# Designing a minibinder against RecX: a design review

Target, Regulatory protein RecX from Actinomycetes (the sequence may be one domain of it): MPPAELPPEERYKKAKEICFDLLAVRARTQEELRQALRRKGFDEETSETLLGKLDRAGLVNDAEFAELWVKSRHTTQGLSRTALMAELRRKGVDDEVAAQAAGEVDRESEEQMARELVRKRLGSLGNVDEQTALRRLLGFLARKGYPQGLAYTVIKEELREYGAESTLLDDAVID

Starting binder: MVSKSELRRLVLIALLQYRRSGRDINSPEAKAYVRRAVERYVGEEKYDEEEFEEAFEEIRAELQ

Backbone model:
């Protein structure tokens, strides 16, 4: 039965159960819950009343969501601050809140992550020339949201070190 | 330390599981069950006992 055909009390209770089921799976932003209720046909007044109650009960907290999201996604996926901001915006987190959370990844940590990503990826590229490696690594870091200038600098430095290490290893004399 | 919001979500999960198993969330045994379930989720991470008590009572009331 569509929510609009339910008595107001039953409508609110059904919306609440839907939100509880979603929260049981993972943390959600207010916008995620709002859109879920909209897709199920709930009116805005019911949704906003419920979301306000969930916020007051501490079950929804966009600032906390953003902080945990940034920590998790940067650590597991190596996303840049720019990519983390974009993800949070898509989840409906306010720009100021998203910027505050993404800012916890400082510039030095961001650069170090880019270097680690490149170094790990270099080990799996196989036998390709430098131009091909550069092109593939630039695309890889672009998908993680790293600015092209930073990515280029990091990749050139890592390729130089990788080549130097390979040369030293090749100089080993068995005889 | 487990955050207030994360702790409340874990209490919600445990209460829903308890109710879904056919047990009464208003029974004297519910709190102990929920506490054990939360402790399994958080492992060795610490949580605030007063926050747990508030979460349990408030969320149980919402599930009525």
């Amino acid at each position: 039965m569509p929510p609009a055909e339910l008595p107001p009390e039953e409508r609110y209770k059904k919306a609440k159960e839907i939100c509880f089921d979603l929260l049981a799976v993972r943390a959600r932003t207010q916008e995620e819950l709002r859109q879920a209720l909209r897709r199920k046909g709930f009116d805005e007044e019911t949704s906003e009343t419920l979301l306000g109650k969930l916020d007051r009960a501490g079950l929804v907290n966009d600032a906390e969501f953003a902080e945990l999201w940034v920590k998790s996604r940067h650590t597991t996926q190596g996303l840049s601050r720019t990519a983390l901001m974009a993800e949070l915006r898509r989840k409906g987190v306010d720009d100021e809140v998203a910027a505050q959370a993404a800012g916890e990844v400082d510039r030095e940590s961001e650069e170090q992550m880019a270097r680690e990503l490149v170094r790990k990826r270099l080990g799996s590229l196989g036998n390709v020339d430098e131009q091909t490696a550069l092109r593939r690594l630039l695309g890889f870091l672009a998908r993680k949201g790293y600015p092209q200038g930073l990515a280029y600098t990091v990749i050139k430095e890592e390729l130089r070190e990788y080549g130097a290490e390979s040369t030293l290893l090749d100089d080993a004399v068995i005889d | 330390m487990v955050s207030k919001s994360e702790l409340r979500r874990l209490v919600l999960i445990a209460l829903l599981q308890y109710r879904r198993s056919g047990r009464d969330i208003n029974s004297p045994e519910a709190k102990a069950y929920v506490r054990r379930a939360v402790e399994r989720y958080v492992g060795e991470e610490k949580y605030d006992e007063e926050e747990f008590e508030e979460a349990f009572e408030e969320i149980r009331a919402e599930l009525q």

Every structure, contact and binding outcome described here was computed by a structure prediction model; nothing was measured in a laboratory.

## 1. E6A, R8K and L16M

This mutant carried three mutations on the binder's first helix. Glu6 only grazed the target's Glu64. Arg8 made a side-chain hydrogen bond to the backbone of the target's Ala57 and lay against Gly58, while Leu16 sat against Phe20 of the target.

The triple mutant is a far poorer predicted binder than the starting design, which remained the best design so far. The model gave no reliable placement for it, so there are no new contacts to compare. The loss cannot be assigned to any one of the three mutations.

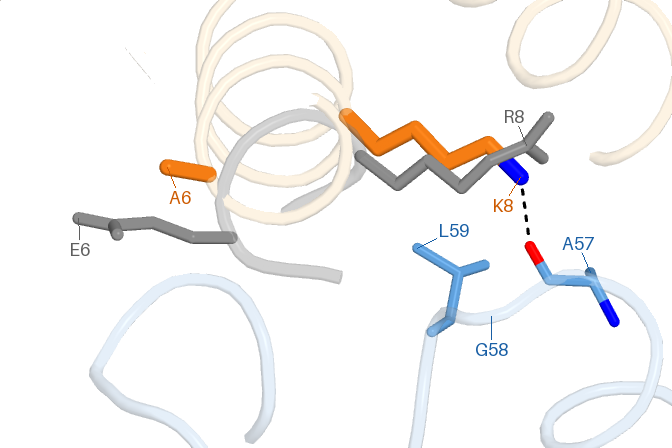
R8K and E6A near target residues Ala57, Gly58 and Leu59, with old side chains in gray, new ones in orange and the target's residues in blue. Dashes in these pictures mark polar contacts in a single prediction; the discussion ignores those that don't recur across predictions.

## 2. R8W

Here Arg8 of the binder was changed alone. In the best design so far it hydrogen-bonded to the backbone of the target's Ala57 and rested against Gly58, where a target helix gives way to a loop.

Predicted binding is reduced, and the mutation was dropped. Trp8 lay against the target's Ala57 and Leu59 but made no hydrogen bond. The likely reason is that the added nonpolar contact did not make up for the lost polar one.

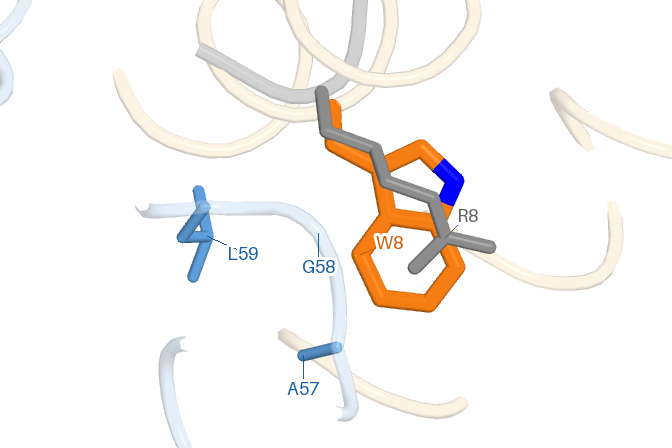
R8W beside target residues Ala57, Gly58 and Leu59.

## 3. L16I

Leu16, in the middle of the binder's first helix, was in contact with the target's Phe20. This mutation kept the side chain nonpolar but changed its shape.

The predicted effect is negative, so Leu16 stayed. Ile16 had only a marginal contact with Phe20. Weaker nonpolar contact with that aromatic ring probably explains the result.

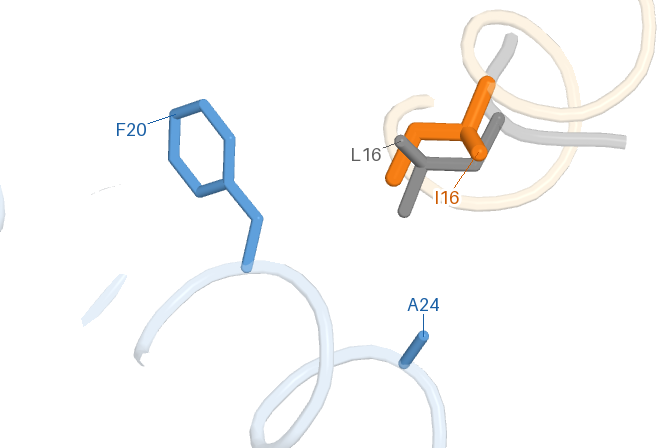
L16I with target residues Phe20 and Ala24.

## 4. L63M

Leu63 lies near the end of the binder's last helix, where it too was in contact with the target's Phe20.

This mutant is a better predicted binder and became the best design so far. Met63 kept the contact with Phe20. Elsewhere, the binder's Ser5 gained a backbone hydrogen bond to Glu64 and lay against it, and Arg9 gained a side-chain hydrogen bond to the backbone of Ala24. In exchange, the binder's Glu62 lost its contact with Phe20 and its salt bridge with Lys53. Since the contact at position 63 itself did not change, the gains on the first helix may have contributed.

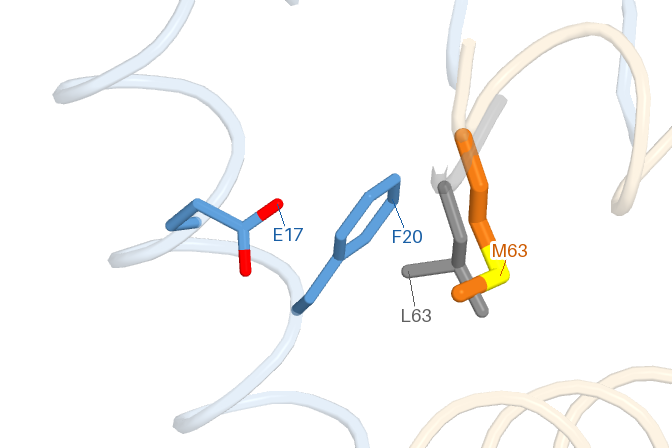
L63M with target residues Glu17 and Phe20.

## 5. M63I

The same position was changed again, this time from the new Met63, which touched the target's Phe20.

The mutant is expected to be a weaker binder, and Met63 was kept. Ile63 still lay against Phe20, and the binder's Arg8 gained contact with Ala57, but Arg9 lost its hydrogen bond to the backbone of Ala24. That loss may matter; the contacts at position 63 do not explain the drop.

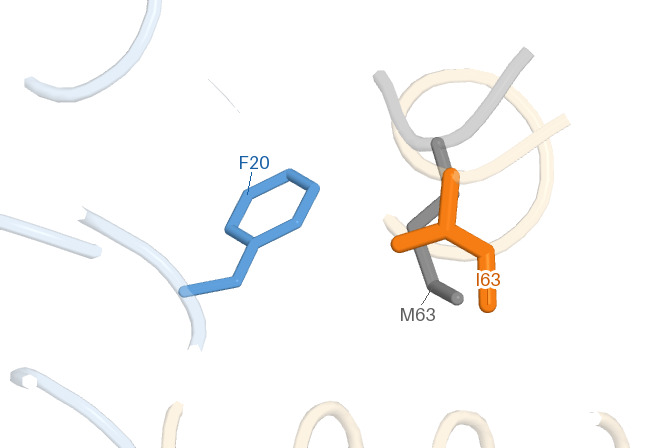
M63I with target residue Phe20.

## 6. E62V

Glu62, next to Met63 on the last helix, made a backbone hydrogen bond to the target's Lys16, and its side chain lay along Lys53.

Predicted binding is improved, and V62 entered the best design so far. The backbone hydrogen bond to Lys16 remained, and Val62 now met Phe20. Ser5 of the binder lost its contact with Glu64. A plausible reason for the gain is that a nonpolar side chain suits the neighborhood of Phe20 better than a charged one.

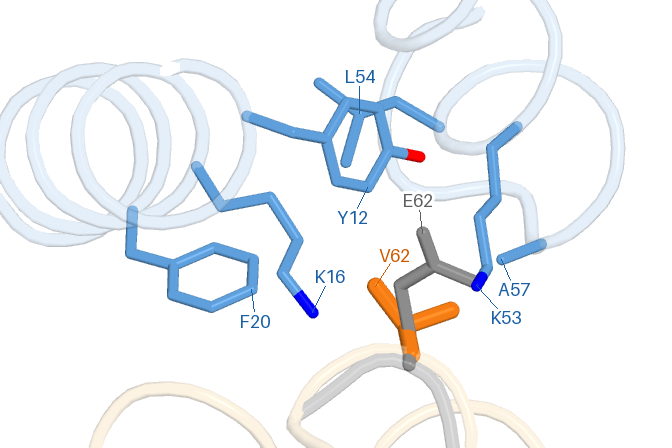
E62V with target residues Tyr12, Lys16, Phe20, Lys53, Leu54 and Ala57.

## 7. E58I

Glu58 is one turn earlier on the last helix and had only a light contact with the target's Ala57. The mutation replaced its charge with a branched nonpolar side chain.

Predicted binding is unchanged, so Glu58 stayed. Ile58 lay more firmly against Ala57, as did the binder's Arg8. Alanine's side chain is small, which may be why the extra contact brought so little.

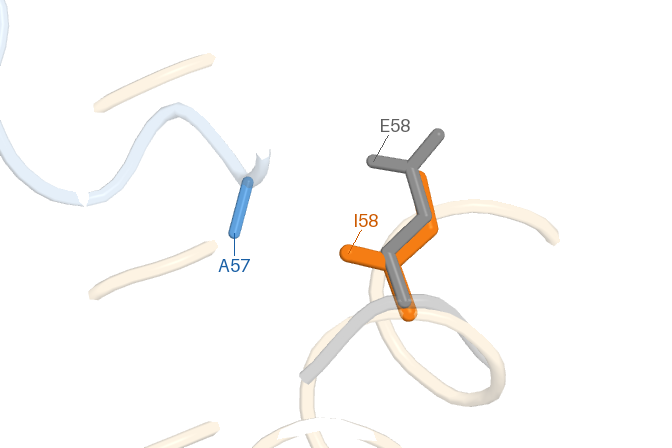
E58I with target residue Ala57.

## 8. S3P, S5L and K46G

Ser3, in the loop before the first helix, hydrogen-bonded to the target's Glu64. Ser5, at the start of that helix, made side-chain hydrogen bonds to Glu64 and to the backbone of Gly58, plus a backbone hydrogen bond to Glu64. Lys46, in a loop, had no lasting contact with the target.

The triple mutant is expected to be a stronger binder and became the best design so far. Pro3 lay against the target's Leu68. Leu5 kept its backbone hydrogen bond to Glu64 and touched Glu64, Phe65 and Leu68. Gly46 still made no contact. The binder's Glu58 gained contact with Ala57, while Arg9 lost contact with Leu23. New nonpolar contact with Phe65 and Leu68 is a plausible source of the gain, but the three mutations were not tested apart.

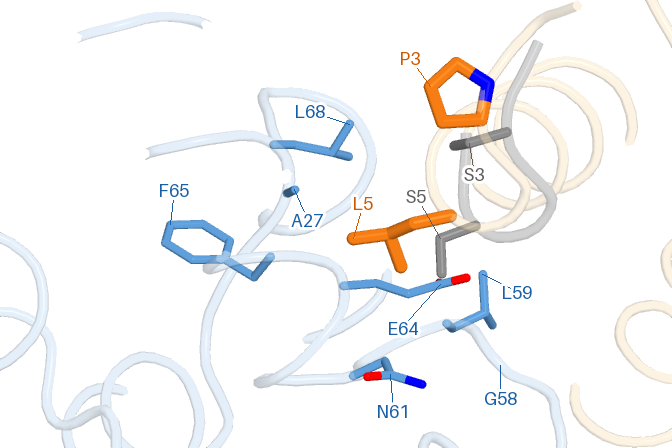
S5L and S3P with target residues Ala27, Gly58, Leu59, Asn61, Glu64, Phe65 and Leu68.

## 9. L5F, R9E and R19M

All three mutations fell on the first helix. Leu5 had the contacts just described. Arg9 hydrogen-bonded through its side chain to the backbones of the target's Leu23 and Ala24 and lay against Arg26 and Ala27. Arg19 formed a salt bridge with the target's Glu17.

This is a far poorer predicted binder, and all three mutations were dropped. Phe5 touched Ala27, Glu64 and Leu68 but lost the backbone hydrogen bond. Glu9 had only passing contacts with Leu23, Ala24, Val25 and Arg26, and Met19 had none that lasted. The binder's Pro3 also came away from Leu68. Losses spread over several positions may have added up, but no single mutation can be blamed.

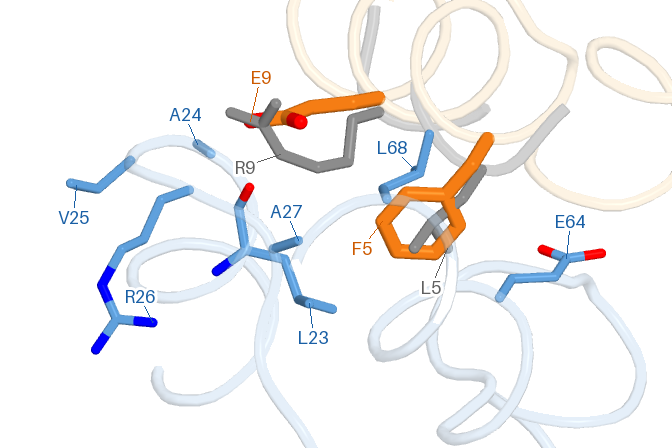
L5F and R9E with target residues Leu23, Ala24, Val25, Arg26, Ala27, Glu64 and Leu68.

## 10. V62I

Val62 now touched both Phe20 and Lys53 of the target and kept its backbone hydrogen bond to Lys16. Isoleucine is slightly larger and equally nonpolar.

The mutant is predicted to bind about as well as the best design so far, which was left as it was. Ile62 kept all of these contacts and added Leu54, while the binder's Leu5 reached Leu59. The close similarity of the two side chains probably accounts for the small effect.

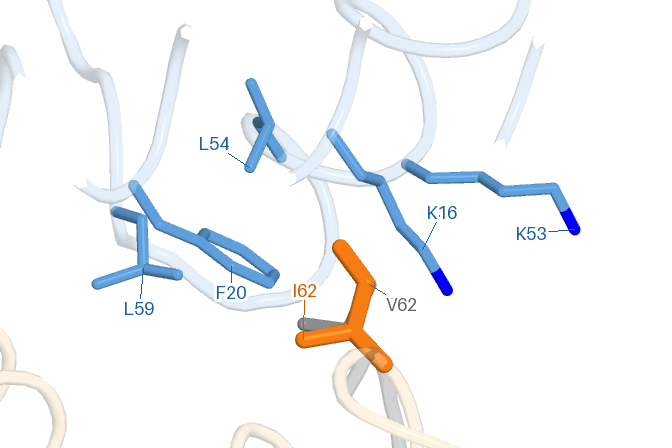
V62I with target residues Lys16, Phe20, Lys53, Leu54 and Leu59.

## 11. L16I

This mutation had been tried on the starting design; here it was made in the improved one. Leu16 again lay against the target's Phe20.

This time the predicted effect is neutral, and Leu16 was retained. Ile16 held its contact with Phe20, which it had largely lost before, and this may be why the penalty disappeared. The binder's Leu5 gained contact with Leu59, and Arg20 lost a salt bridge with Glu17.

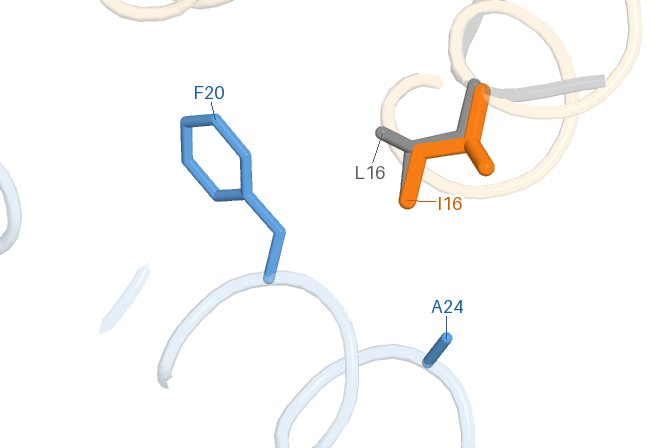
L16I in the later design, with target residues Phe20 and Ala24.

## 12. V62A

Position 62 was next cut down to a small side chain. Val62 touched the target's Phe20 and Lys53, with its backbone bonded to Lys16.

Predicted binding did not change, and Val62 stayed. Ala62 kept only the backbone hydrogen bond, and the binder's Glu58 lost its contact with Ala57. The lost side-chain contacts therefore seem to count for little here, though the contacts do not show why.

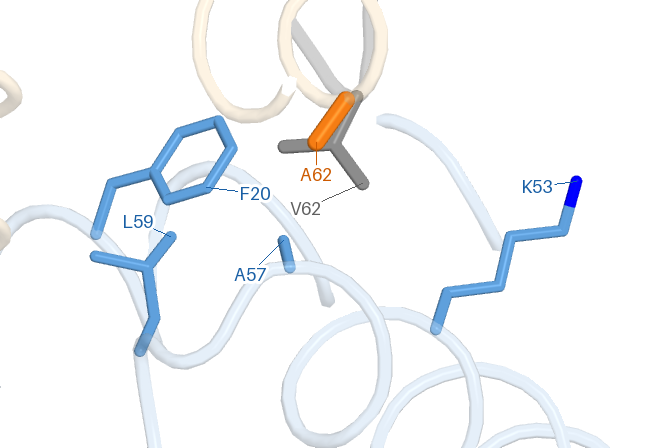
V62A with target residues Phe20, Lys53, Ala57 and Leu59.

## 13. E6K

Glu6, on the first helix, only brushed the target's Ala27 and Leu68. The mutation reversed its charge.

The mutant is neither a better nor a poorer predicted binder, so Glu6 remained. Lys6 had no lasting contact, and the backbone hydrogen bond from the binder's Gln64 to Lys16 was lost. Position 6 had little contact to lose, which probably explains the result.

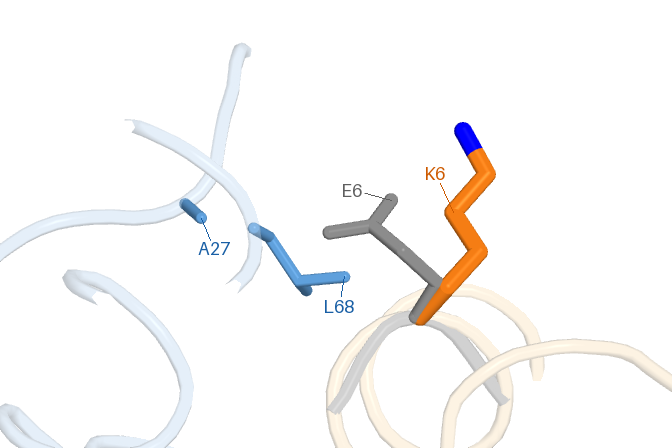
E6K with target residues Ala27 and Leu68.

## 14. E58L

Glu58 now lay against the target's Ala57, and the mutation offered leucine in its place.

Predicted binding is again unchanged, and Glu58 was kept. Leu58 held the contact with Ala57. The binder's Arg8 moved its hydrogen bond from the backbone of Ala57 to that of Gly58 and gained a salt bridge with Glu64, while Gln64 lost its backbone hydrogen bond to Lys16. These gains and losses may have offset each other.

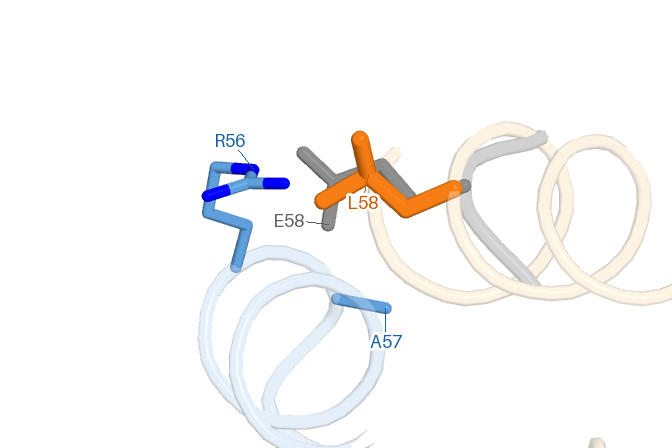
E58L with target residues Arg56 and Ala57.

## 15. R9L

Arg9 hydrogen-bonded to the backbones of the target's Leu23 and Ala24 and lay against Arg26 and Ala27. Leucine can make none of those side-chain hydrogen bonds.

The mutant is predicted to bind as well as the best design so far, but no better, and Arg9 stayed. Leu9 lay against Leu23 and Ala27; the binder's Leu5 gained contact with Leu59, and Glu6 with Leu68. Nonpolar contact may have compensated for the lost hydrogen bonds.

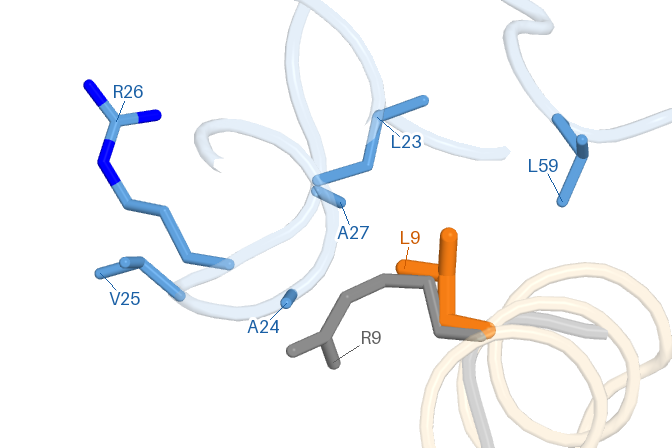
R9L with target residues Leu23, Ala24, Val25, Arg26, Ala27 and Leu59.

## 16. L12I, L16R and I59N

Leu12 touched the target's Phe20, Leu23 and Leu59; Leu16 touched Phe20; and Ile59, on the last helix, touched Leu59. Two of the three mutations brought in polar side chains.

This is a poorer predicted binder, and none of the mutations was kept. The binder was placed differently on the target. Ile12 and Asn59 had no lasting contact, and Arg16 hydrogen-bonded to the backbone of Ala24. Putting polar groups among nonpolar neighbors is a likely cause, but the mutations were not separated.

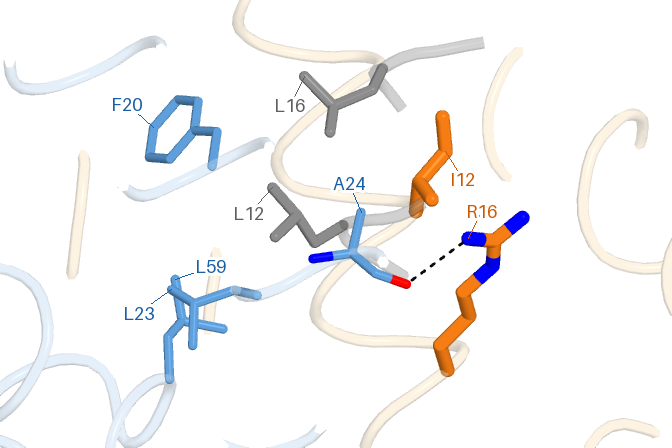
L12I and L16R with target residues Phe20, Leu23, Ala24 and Leu59.

## The final design

The overall best is the design from the eighth mutant, which combines S3P, S5L, K46G, E62V and L63M. It is a far better predicted binder than the starting design, and its modelled interface is confident.

Final binder: MVPKLELRRLVLIALLQYRRSGRDINSPEAKAYVRRAVERYVGEEGYDEEEFEEAFEEIRAVMQ

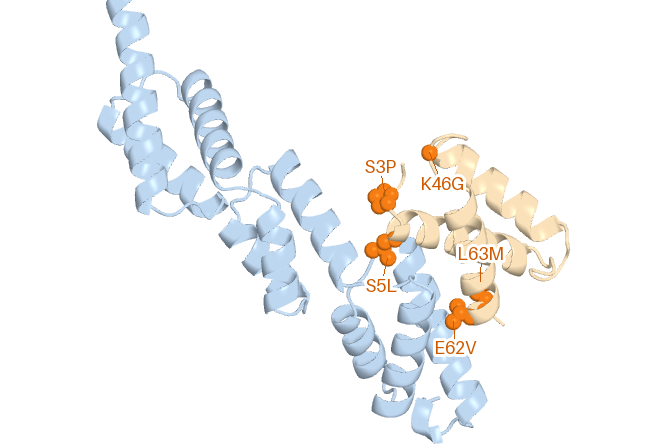
The whole final complex, with the target in pale blue, the binder in pale orange and the side chains that differ from the start as orange spheres.

## What this target wants from a binder

The predictions favor a nonpolar strip facing the target's Phe20, Leu23 and Leu59. Leu12, Leu16 and Ile59 of the binder supply much of it. Polar replacements at 16 and 59 came with a loss, though only in combination. Isoleucine at 16 was costly in one background and neutral in another.

At position 63, methionine is favored over both leucine and isoleucine, although contacts alone do not show why. At position 62, a nonpolar residue is favored over glutamate; valine, isoleucine and alanine were predicted to be about equal.

Near the target's Glu64, Phe65 and Leu68, proline at 3 and leucine at 5 are favored as a pair, with their separate shares unknown.

Arg8 is best kept for its hydrogen bond to the target's backbone, since tryptophan was predicted to be worse. Position 9 accepts arginine or leucine; glutamate there was tried only within a mutant that did badly. Arg19 and Arg20 suit the acidic Glu17 and Asp21, but neither was tested alone. Positions 6 and 58 look tolerant and offer little to gain.

What to avoid, on these predictions, is giving up the Arg8 hydrogen bond for bulk, placing polar groups in the nonpolar strip, and changing several contact residues on the first helix at once.